The target is the viral A-type inclusion protein from Cytophagales.

Target sequence: MKQHFLAFAGLILASGSFYACKSAEDTVKEAENEVFAIHDQVMPKIDDIMKLRKQLNQRITSLDSLKASGSTAATLRTDEEREQAYRLRTNLAVADSLMMDWMGRYNGDTLAKLSSDDALRYLNGQKDQITDVKTKVNTSIEQARQFLGKK

Starting minibinder sequence: MTREEKLEKLEEMEADRAEKIVEMQELIQQAREEGGSEELLEAIQDVRDEILMILMKIWRLEQDQ

Folding the sequences together gives this model.
């Protein structure tokens, strides 16, 4: 018989104790839901990343054409823009790879084997990691959009 | 390889990668609904590895000249 059942079979005061306490299992479930909520916010942005990388590739191709036809001054300006486009494309790819890596490492089977305290520690670590991924995704998208002149 | 051929190859590889990402999303959704079996978690990891391998190939081609 579980402790909940014994507490319920006691006095009304024991019932008040159960009402005031949130179960460890409910707390773990809420923490897991928070992690997945962040995941669900980031996943649609992967499409934005792919589109922005395509646009950066097209810009690099255009800059290469300008370099072939330009003066020394135009070549230097074109090289600076090309370098920035490369850096932005790399940042998008890194953010994308971090999201894919996180998705593949999240392990519900490991979670099920942990005590409630260890499960919360695992989930808090996962929440921190996916939050860092979200920041990198959002920052890389914003910077690429600013470079491409997009809103 | 010409610039046009490079861009076409990149677009093909990105399309292949997008299909694998959809596959991984479906497996993760299945794991959320059923609980992660060892076999299902291994399948997710295998698809993630394919996705990352394709991304590395894309990245290498993008850096080419």
């Amino acid at each position: 018989m579980k402790q909940h059942f014994l507490a319920f079979a006691g006095l009304i005061l024991a019932s008040g104790s159960f009402y005031a306490c949130k179960s460890a299992e409910d707390t773990v479930k809420e923490a897991e839901n928070e992690v997945f909520a962040i995941h669900d916010q980031v996943m649609p942005k992967i499409d934005d990343i792919m589109k922005l990388r395509k646009q950066l590739n097209q810009r690099i191709t255009s800059l290469d054409s300008l370099k072939a036809s330009g003066s020394t001054a135009a070549t230097l300006r074109t090289d600076e823009e090309r370098e920035q486009a490369y850096r932005l494309r790399t940042n998008l790819a890194v953010a994308d790879s971090l999201m894919m890596d996180w998705m593949g490492r999240y392990n519900g089977d490991t979670l099920a084997k942990l005590s409630s305290d260890d499960a919360l520690r695992y989930l808090n670590g996962q929440k921190d990691q996916i939050t860092d991924v979200k920041t990198k995704v959002n920052t890389s998208i914003e910077q690429a959009r600013q470079f491409l002149g997009k809103k | 390889m010409t610039r046009e051929e490079k861009l076409e190859k990149l677009e093909e590889m990105e399309a292949d990668r997008a299909e694998k990402i959809v596959e991984m999303q479906e497996l993760i959704q299945q794991a959320r609904e059923e609980g992660g079996s060892e076999e299902l978690l291994e399948a997710i990891q295998d698809v993630r590895d394919e996705i990352l391998m394709i991304l590395m190939k894309i990245w290498r081609l993008e850096q080419d000249q």

Nothing here rests on binding measurements; every structure and every effect is predicted.

## Design 1: A18E+I58A

Should the binder carry A18E+I58A, its predicted affinity falls far below that of the starting sequence, our initial reference. Binder Ala18, on helix 1, normally rests against target Met50, while Ile58 on helix 2 only grazes target Arg53. The variant cannot be placed reliably on the target. A charged glutamate beside a greasy methionine is a plausible problem, but the two mutations are not tested separately.

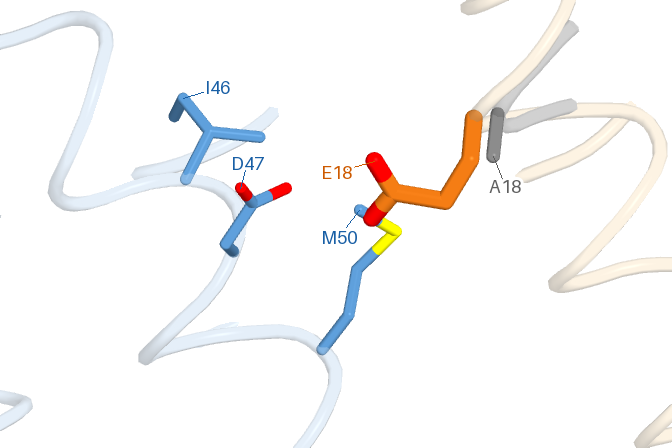
A18E overlaid on the reference pose near target Ile46, Asp47 and Met50, with the old side chain in gray, the new one in orange and target residues in blue. Here and below, any dashes link polar atoms that lie close in one sampled model; a bond that most other predictions lack is treated as absent in the text.

## Design 2: E14Q

As a variant of the reference, E14Q is predicted to be a much weaker binder. Glu14 on binder helix 1 forms a salt bridge with target Arg53. Glutamine has nearly the same shape and can still hydrogen bond, yet no convincing complex emerges, which suggests that the negative charge itself matters.

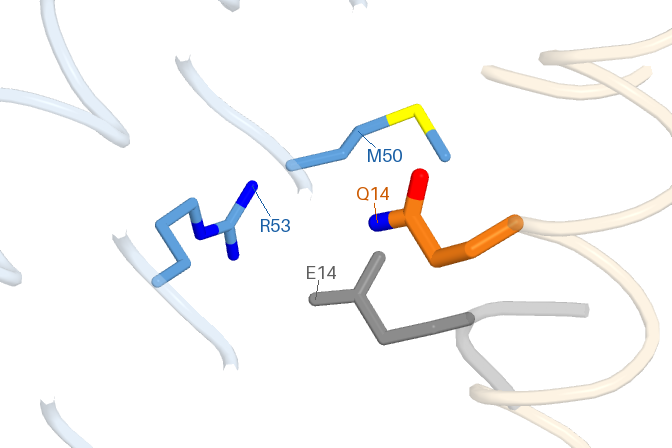
E14Q with target Met50 and Arg53.

## Design 3: E14R

Predicted affinity for the E14R variant goes down sharply. The binder's acidic partner for target Arg53 becomes another arginine, so attraction probably turns into repulsion. The binding geometry is too uncertain to show where the new side chain goes.

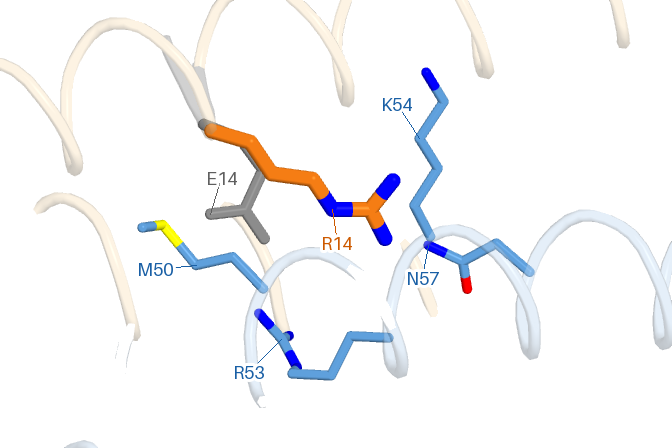
E14R overlaid on the reference pose, with target Met50, Arg53, Lys54 and Asn57.

## Design 4: M24L+R48A

Compared with the reference, M24L+R48A produces much tighter predicted binding. On binder helix 1, Leu24 sits against target Met103 just as methionine does. On helix 2, the original Arg48 lies across target Met100, Asp101 and Gly104 and forms a salt bridge with Asp101. Ala48 only brushes Met100 and Gly104, and binder Leu52 now reaches target Asp101.

So a design can improve while giving up a salt bridge. Removing a bulky arginine may let the helix settle, or leucine may offer similar packing with less flexibility than methionine; neither mutation can be credited alone. Both carry forward in the new reference.

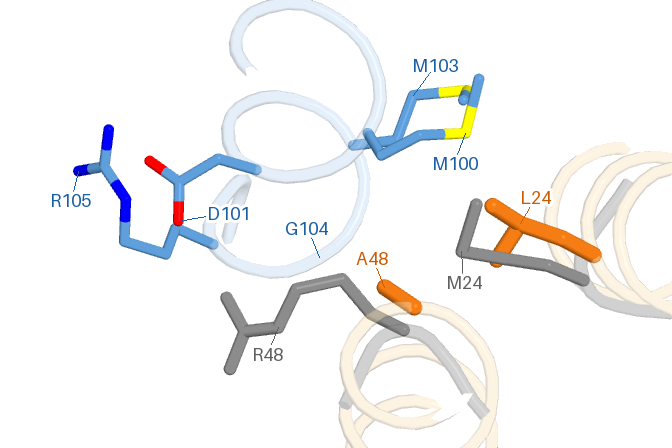
M24L+R48A with target Met100, Asp101, Met103 and Gly104.

## Design 5: E38Q+E62S

If you make E38Q+E62S, computed binding drops steeply. Both sites are on binder helix 2. Glu38 has no consistent target contact, whereas Glu62 forms salt bridges with target Arg53 and Arg89 and a hydrogen bond with Asn57. The variant has no well-defined binding mode. Short, neutral serine is the likelier culprit, though this pair alone cannot establish that.

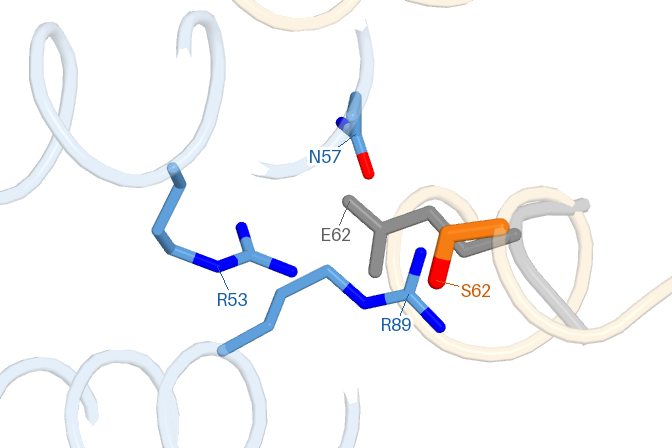
E62S overlaid on the reference pose, with target Arg53, Asn57 and Arg89.

## Design 6: Q45F

Binding after Q45F is predicted to be far worse than that of the reference. Gln45 on binder helix 2 makes only glancing contact with target Gly104. Next to a glycine, a rigid aromatic ring may run into backbone instead of finding a pocket, but without a trustworthy model of the complex that remains a guess.

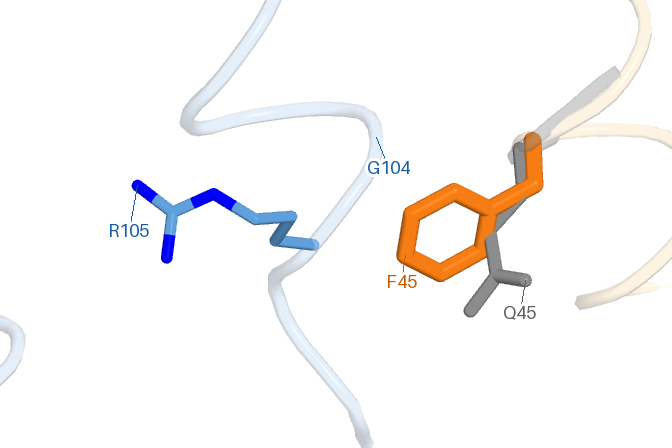
Q45F overlaid on the reference pose, with target Gly104 and Arg105.

## Design 7: R17H+R32I

Should the binder carry R17H+R32I, its affinity is expected to fall a long way. On binder helix 1, Arg17 pairs with target Asp96, while Arg32 pairs with target Asp40 and leans on Phe36. Histidine is shorter and mostly neutral, and isoleucine is uncharged, so both salt bridges are probably lost. The variant finds no dependable placement, and each mutation's share is unknown.

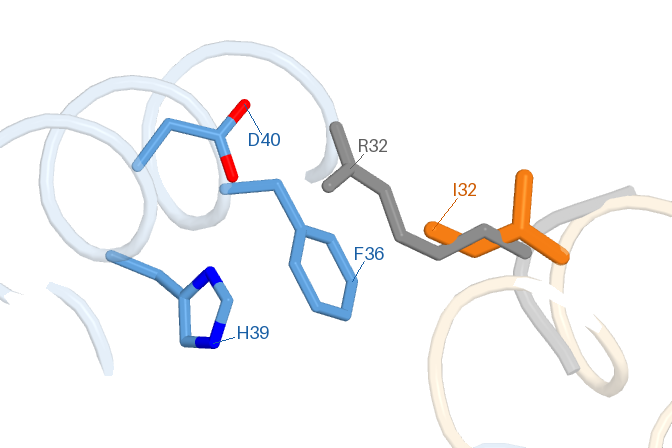
R32I overlaid on the reference pose, with target Phe36, His39 and Asp40.

## Design 8: E38Q

E38Q on its own is a stronger predicted binder than the reference. Where binder Glu38 has no lasting contact, Gln38 lightly touches target Asp109. Removing a negative charge near that aspartate plausibly eases repulsion. E38Q joins M24L+R48A in the reference.

This also clarifies design 5, which differs from this one only by E62S: its large predicted loss belongs to the serine.

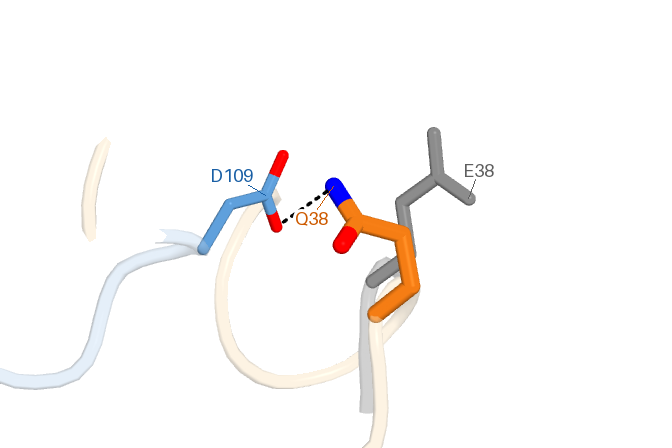
E38Q with target Asp109.

## Design 9: L55Y+E62S

Predicted affinity for L55Y+E62S goes down heavily, and the binder's position becomes uncertain. Leu55 on binder helix 2 fits against target Asp96 and Ser97, where tyrosine might be too large. However, E62S already does great damage alone, so this design says little about Tyr55.

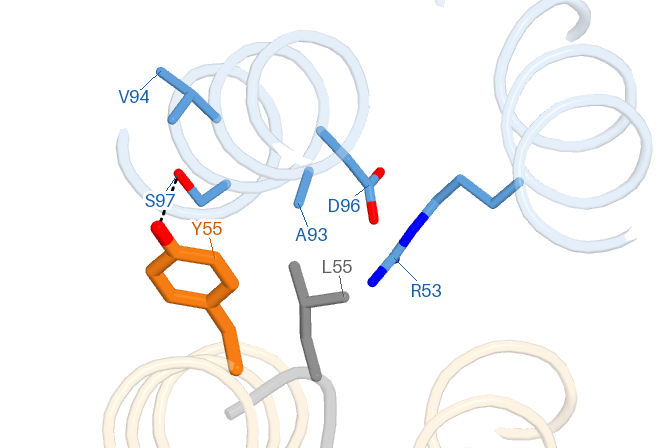
L55Y with target Arg53, Ala93, Asp96 and Ser97.

## Design 10: R17Q+L52R

Relative to the reference, R17Q+L52R produces much looser modelled binding, with no clear docking arrangement. Glutamine cannot reproduce the salt bridge from binder Arg17 to target Asp96. Binder Leu52 nestles against target Ser97, Met100 and Asp101, and arginine brings extra length and charge into that spot. Either change could be responsible.

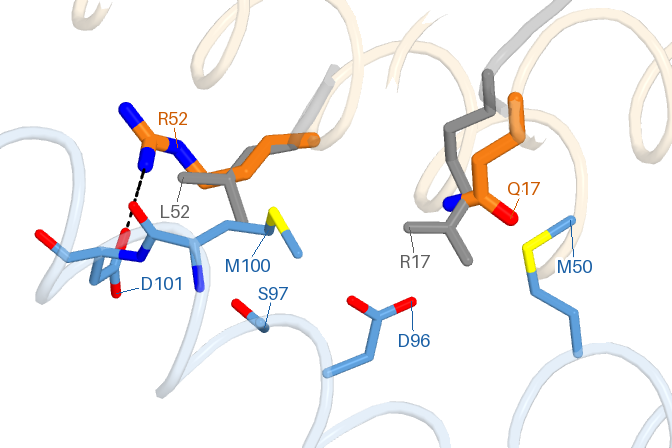
R17Q+L52R with target Met50, Asp96, Ser97, Met100 and Asp101.

## Design 11: E14F+I44V

If you make E14F+I44V, predicted binding goes down markedly. Binder Phe14 keeps the glutamate's contact with target Met50 and also lies against Arg53 and Lys54, but cannot form the salt bridge. On helix 2, Val44 loses isoleucine's light touch on target Met103 and Gly104. Binder Ile21 also switches from target Met100 to Met50, and binder Leu52 leaves Asp101.

I44V may contribute, but the result fits designs 2 and 3: added packing does not seem to replace the charge at position 14.

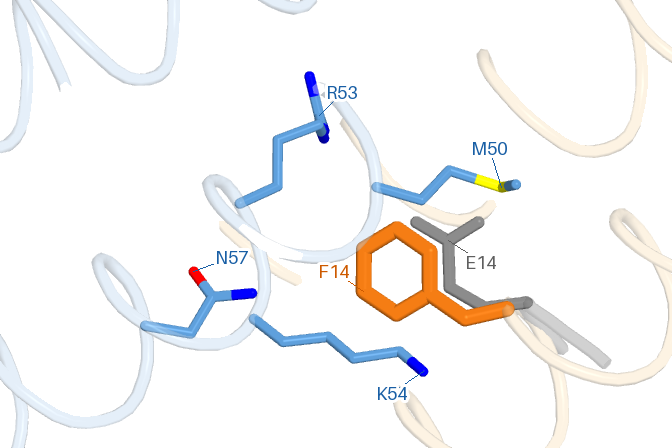
E14F with target Met50, Arg53, Lys54 and Asn57.

## Design 12: L52E+E62K

Binding after L52E+E62K is computed to be much worse than the reference's, and no credible complex results. Both mutations could bring like charges together. Binder Glu52 replaces a leucine lying against target Asp101, and Lys62 replaces the glutamate bridging target Arg53 and Arg89.

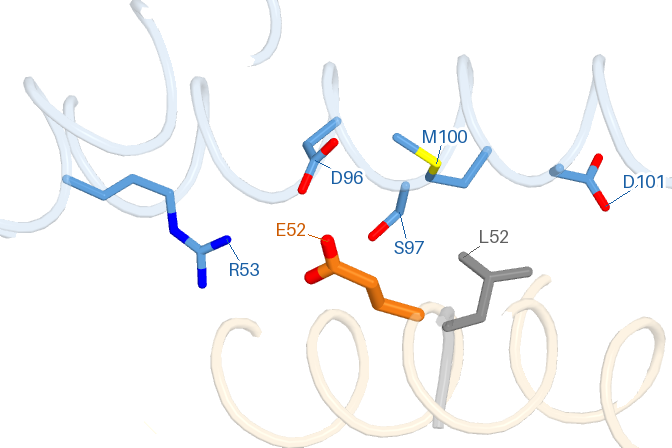
L52E with target Asp96, Ser97, Met100 and Asp101.

## Design 13: E11D+E62R

With E11D+E62R, the binder's affinity is predicted to fall drastically, and its orientation is unresolved. Glu11 on binder helix 1 forms a salt bridge with target Lys54; aspartate keeps the charge but has less reach. Reversing the charge at binder position 62, beside two target arginines, looks more damaging, although the effects are not separated.

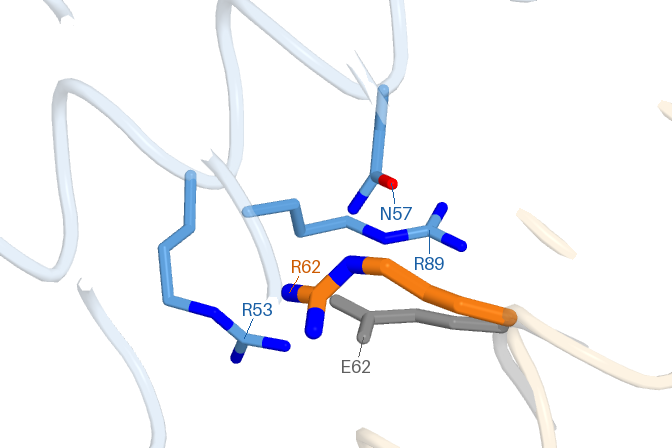
E62R overlaid on the reference pose, with target Arg53, Asn57 and Arg89.

## Design 14: Q38E+E62S

As a variant of the reference, Q38E+E62S is expected to be a far weaker binder. It restores the acid near target Asp109 and removes the carboxylate that engages target Arg53, Asn57 and Arg89. No reliable binding mode appears, consistent with earlier comparisons that disfavor each change.

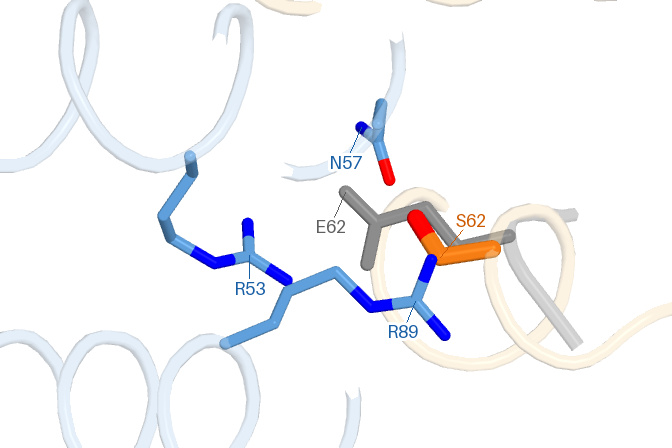
E62S laid onto the reference pose beside target Arg53, Asn57 and Arg89.

## Design 15: I51V+Q65L

Predicted affinity for I51V+Q65L goes up. On binder helix 2, Val51 keeps isoleucine's contact with target Met100 using one carbon fewer. At the binder's C-terminal tail, Gln65 only skims target Asp64, whereas Leu65 settles against Asn57. Binder Glu62 gains a backbone hydrogen bond with target Arg89, though binder Arg17 now sits near the like-charged target Arg53.

A better-seated tail or an easier fit at Met100 could explain the gain. Both mutations carry forward in the new reference.

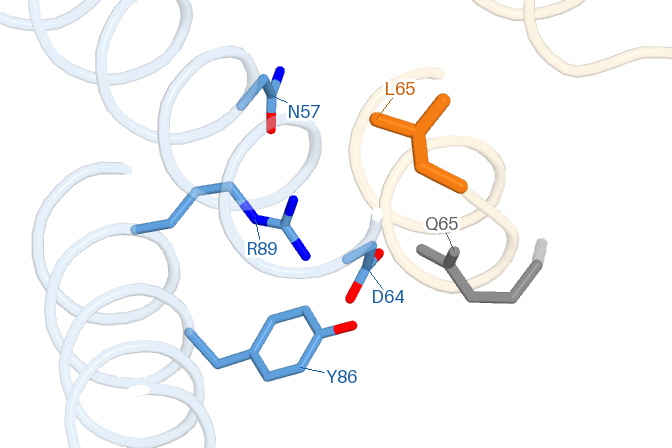
Q65L with target Asn57, Asp64, Tyr86 and Arg89.

## Design 16: V51L+Q63I

Against the reference, V51L+Q63I produces far looser predicted binding. Binder Leu51 still meets target Met100, and Ile63, late in helix 2, grazes target Tyr86 as well as the Arg89 that glutamine touches. Binder Leu41 gains target Gly108 and binder Trp59 gains Thr90 and Ala93, but binder Ile21 loses Met100.

Leucine's different branching may disturb how the two helices share that methionine, though Q63I cannot be excluded. New contacts do not guarantee a better design.

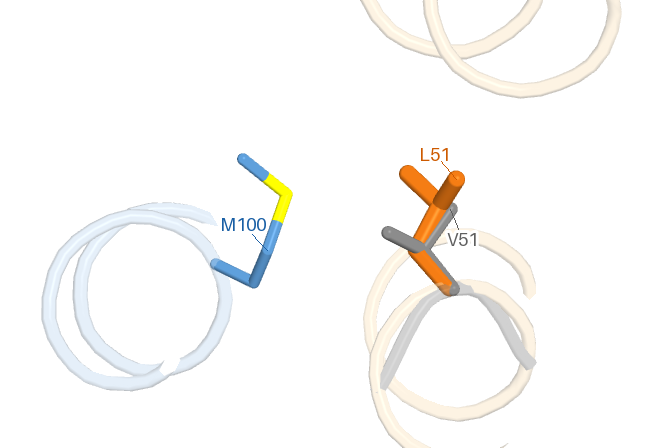
V51L with target Met100.

## Design 17: L41I+L55F

If you make L41I+L55F, modelled binding goes down. Both helix 2 sites stay hydrophobic but change partners. Binder position 41 moves from target Asp109 to Asn107, and position 55 trades target Ser97 for Ala93 while keeping Asp96. Binder Leu52 loses target Asp101, and binder Arg3 approaches target Arg82, a like charge. The new shapes may shift the binder into a poorer fit.

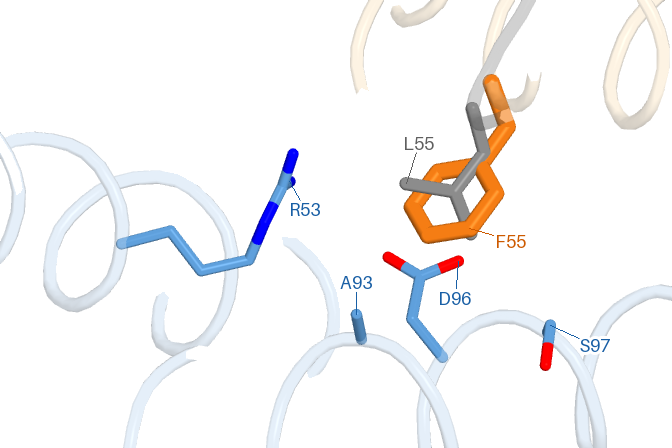
L55F with target Arg53, Ala93, Asp96 and Ser97.

## Design 18: R32K

Binding after R32K is predicted to be much worse than that of the reference. Binder Lys32 retains both the packing against target Phe36 and the salt bridge with Asp40, so the local contacts do not explain the loss. Elsewhere, binder Ile28 gains target His39 and binder Ile21 loses Met100. Arginine's flat guanidinium group may hold this end of helix 1 in a way that lysine cannot.

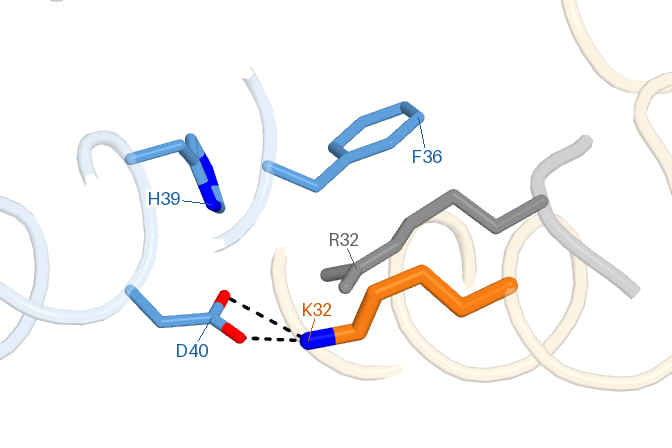
R32K with target Phe36, His39 and Asp40.

## What the predictions favor

The best overall is design 15, which carries M24L+E38Q+R48A+I51V+Q65L. Its interface is confidently modelled, and its predicted binding is far better than that of the starting sequence.

Final sequence: MTREEKLEKLEEMEADRAEKIVELQELIQQAREEGGSQELLEAIQDVADEVLMILMKIWRLEQDL

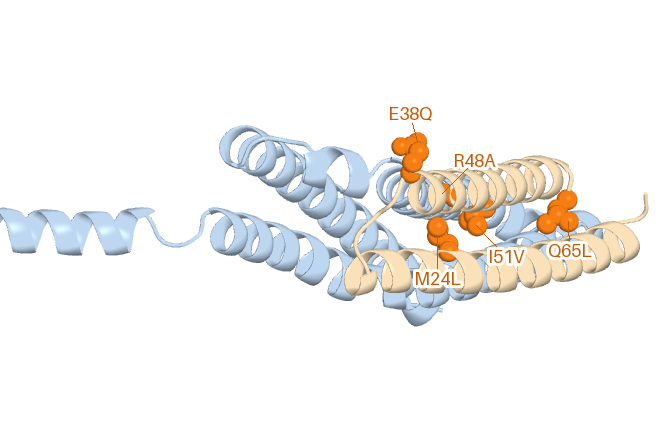
The whole final complex, with the target in pale blue, the binder in pale orange and side chains that differ from the start as orange spheres.

The predictions most clearly favor glutamates at binder positions 14 and 62, facing target Arg53 and, for Glu62, also Arg89 and Asn57. They prefer arginine over lysine at binder position 32, against target Phe36 and Asp40. Binder Arg3, Glu11 and Arg17 add salt bridges to target Asp64, Lys54 and Asp96, respectively, though none is tested alone.

Alongside these charges, the favored surface is aliphatic. Binder Ile21, Val51 and Leu52 gather around target Met100, binder Leu24 and Ile28 cover Met103, and binder Leu55 lies on Asp96 and Ser97. Neutral Gln38 is preferred to glutamate near target Asp109, while Leu24 with Ala48, and Val51 with Leu65, are supported only as pairs.

The predictions argue against neutralizing or reversing binder Glu14 or Glu62, and against phenylalanine at position 45. Even conservative swaps deserve caution when they pull binder Ile21 off target Met100, a shift that repeatedly accompanies much weaker predicted binding.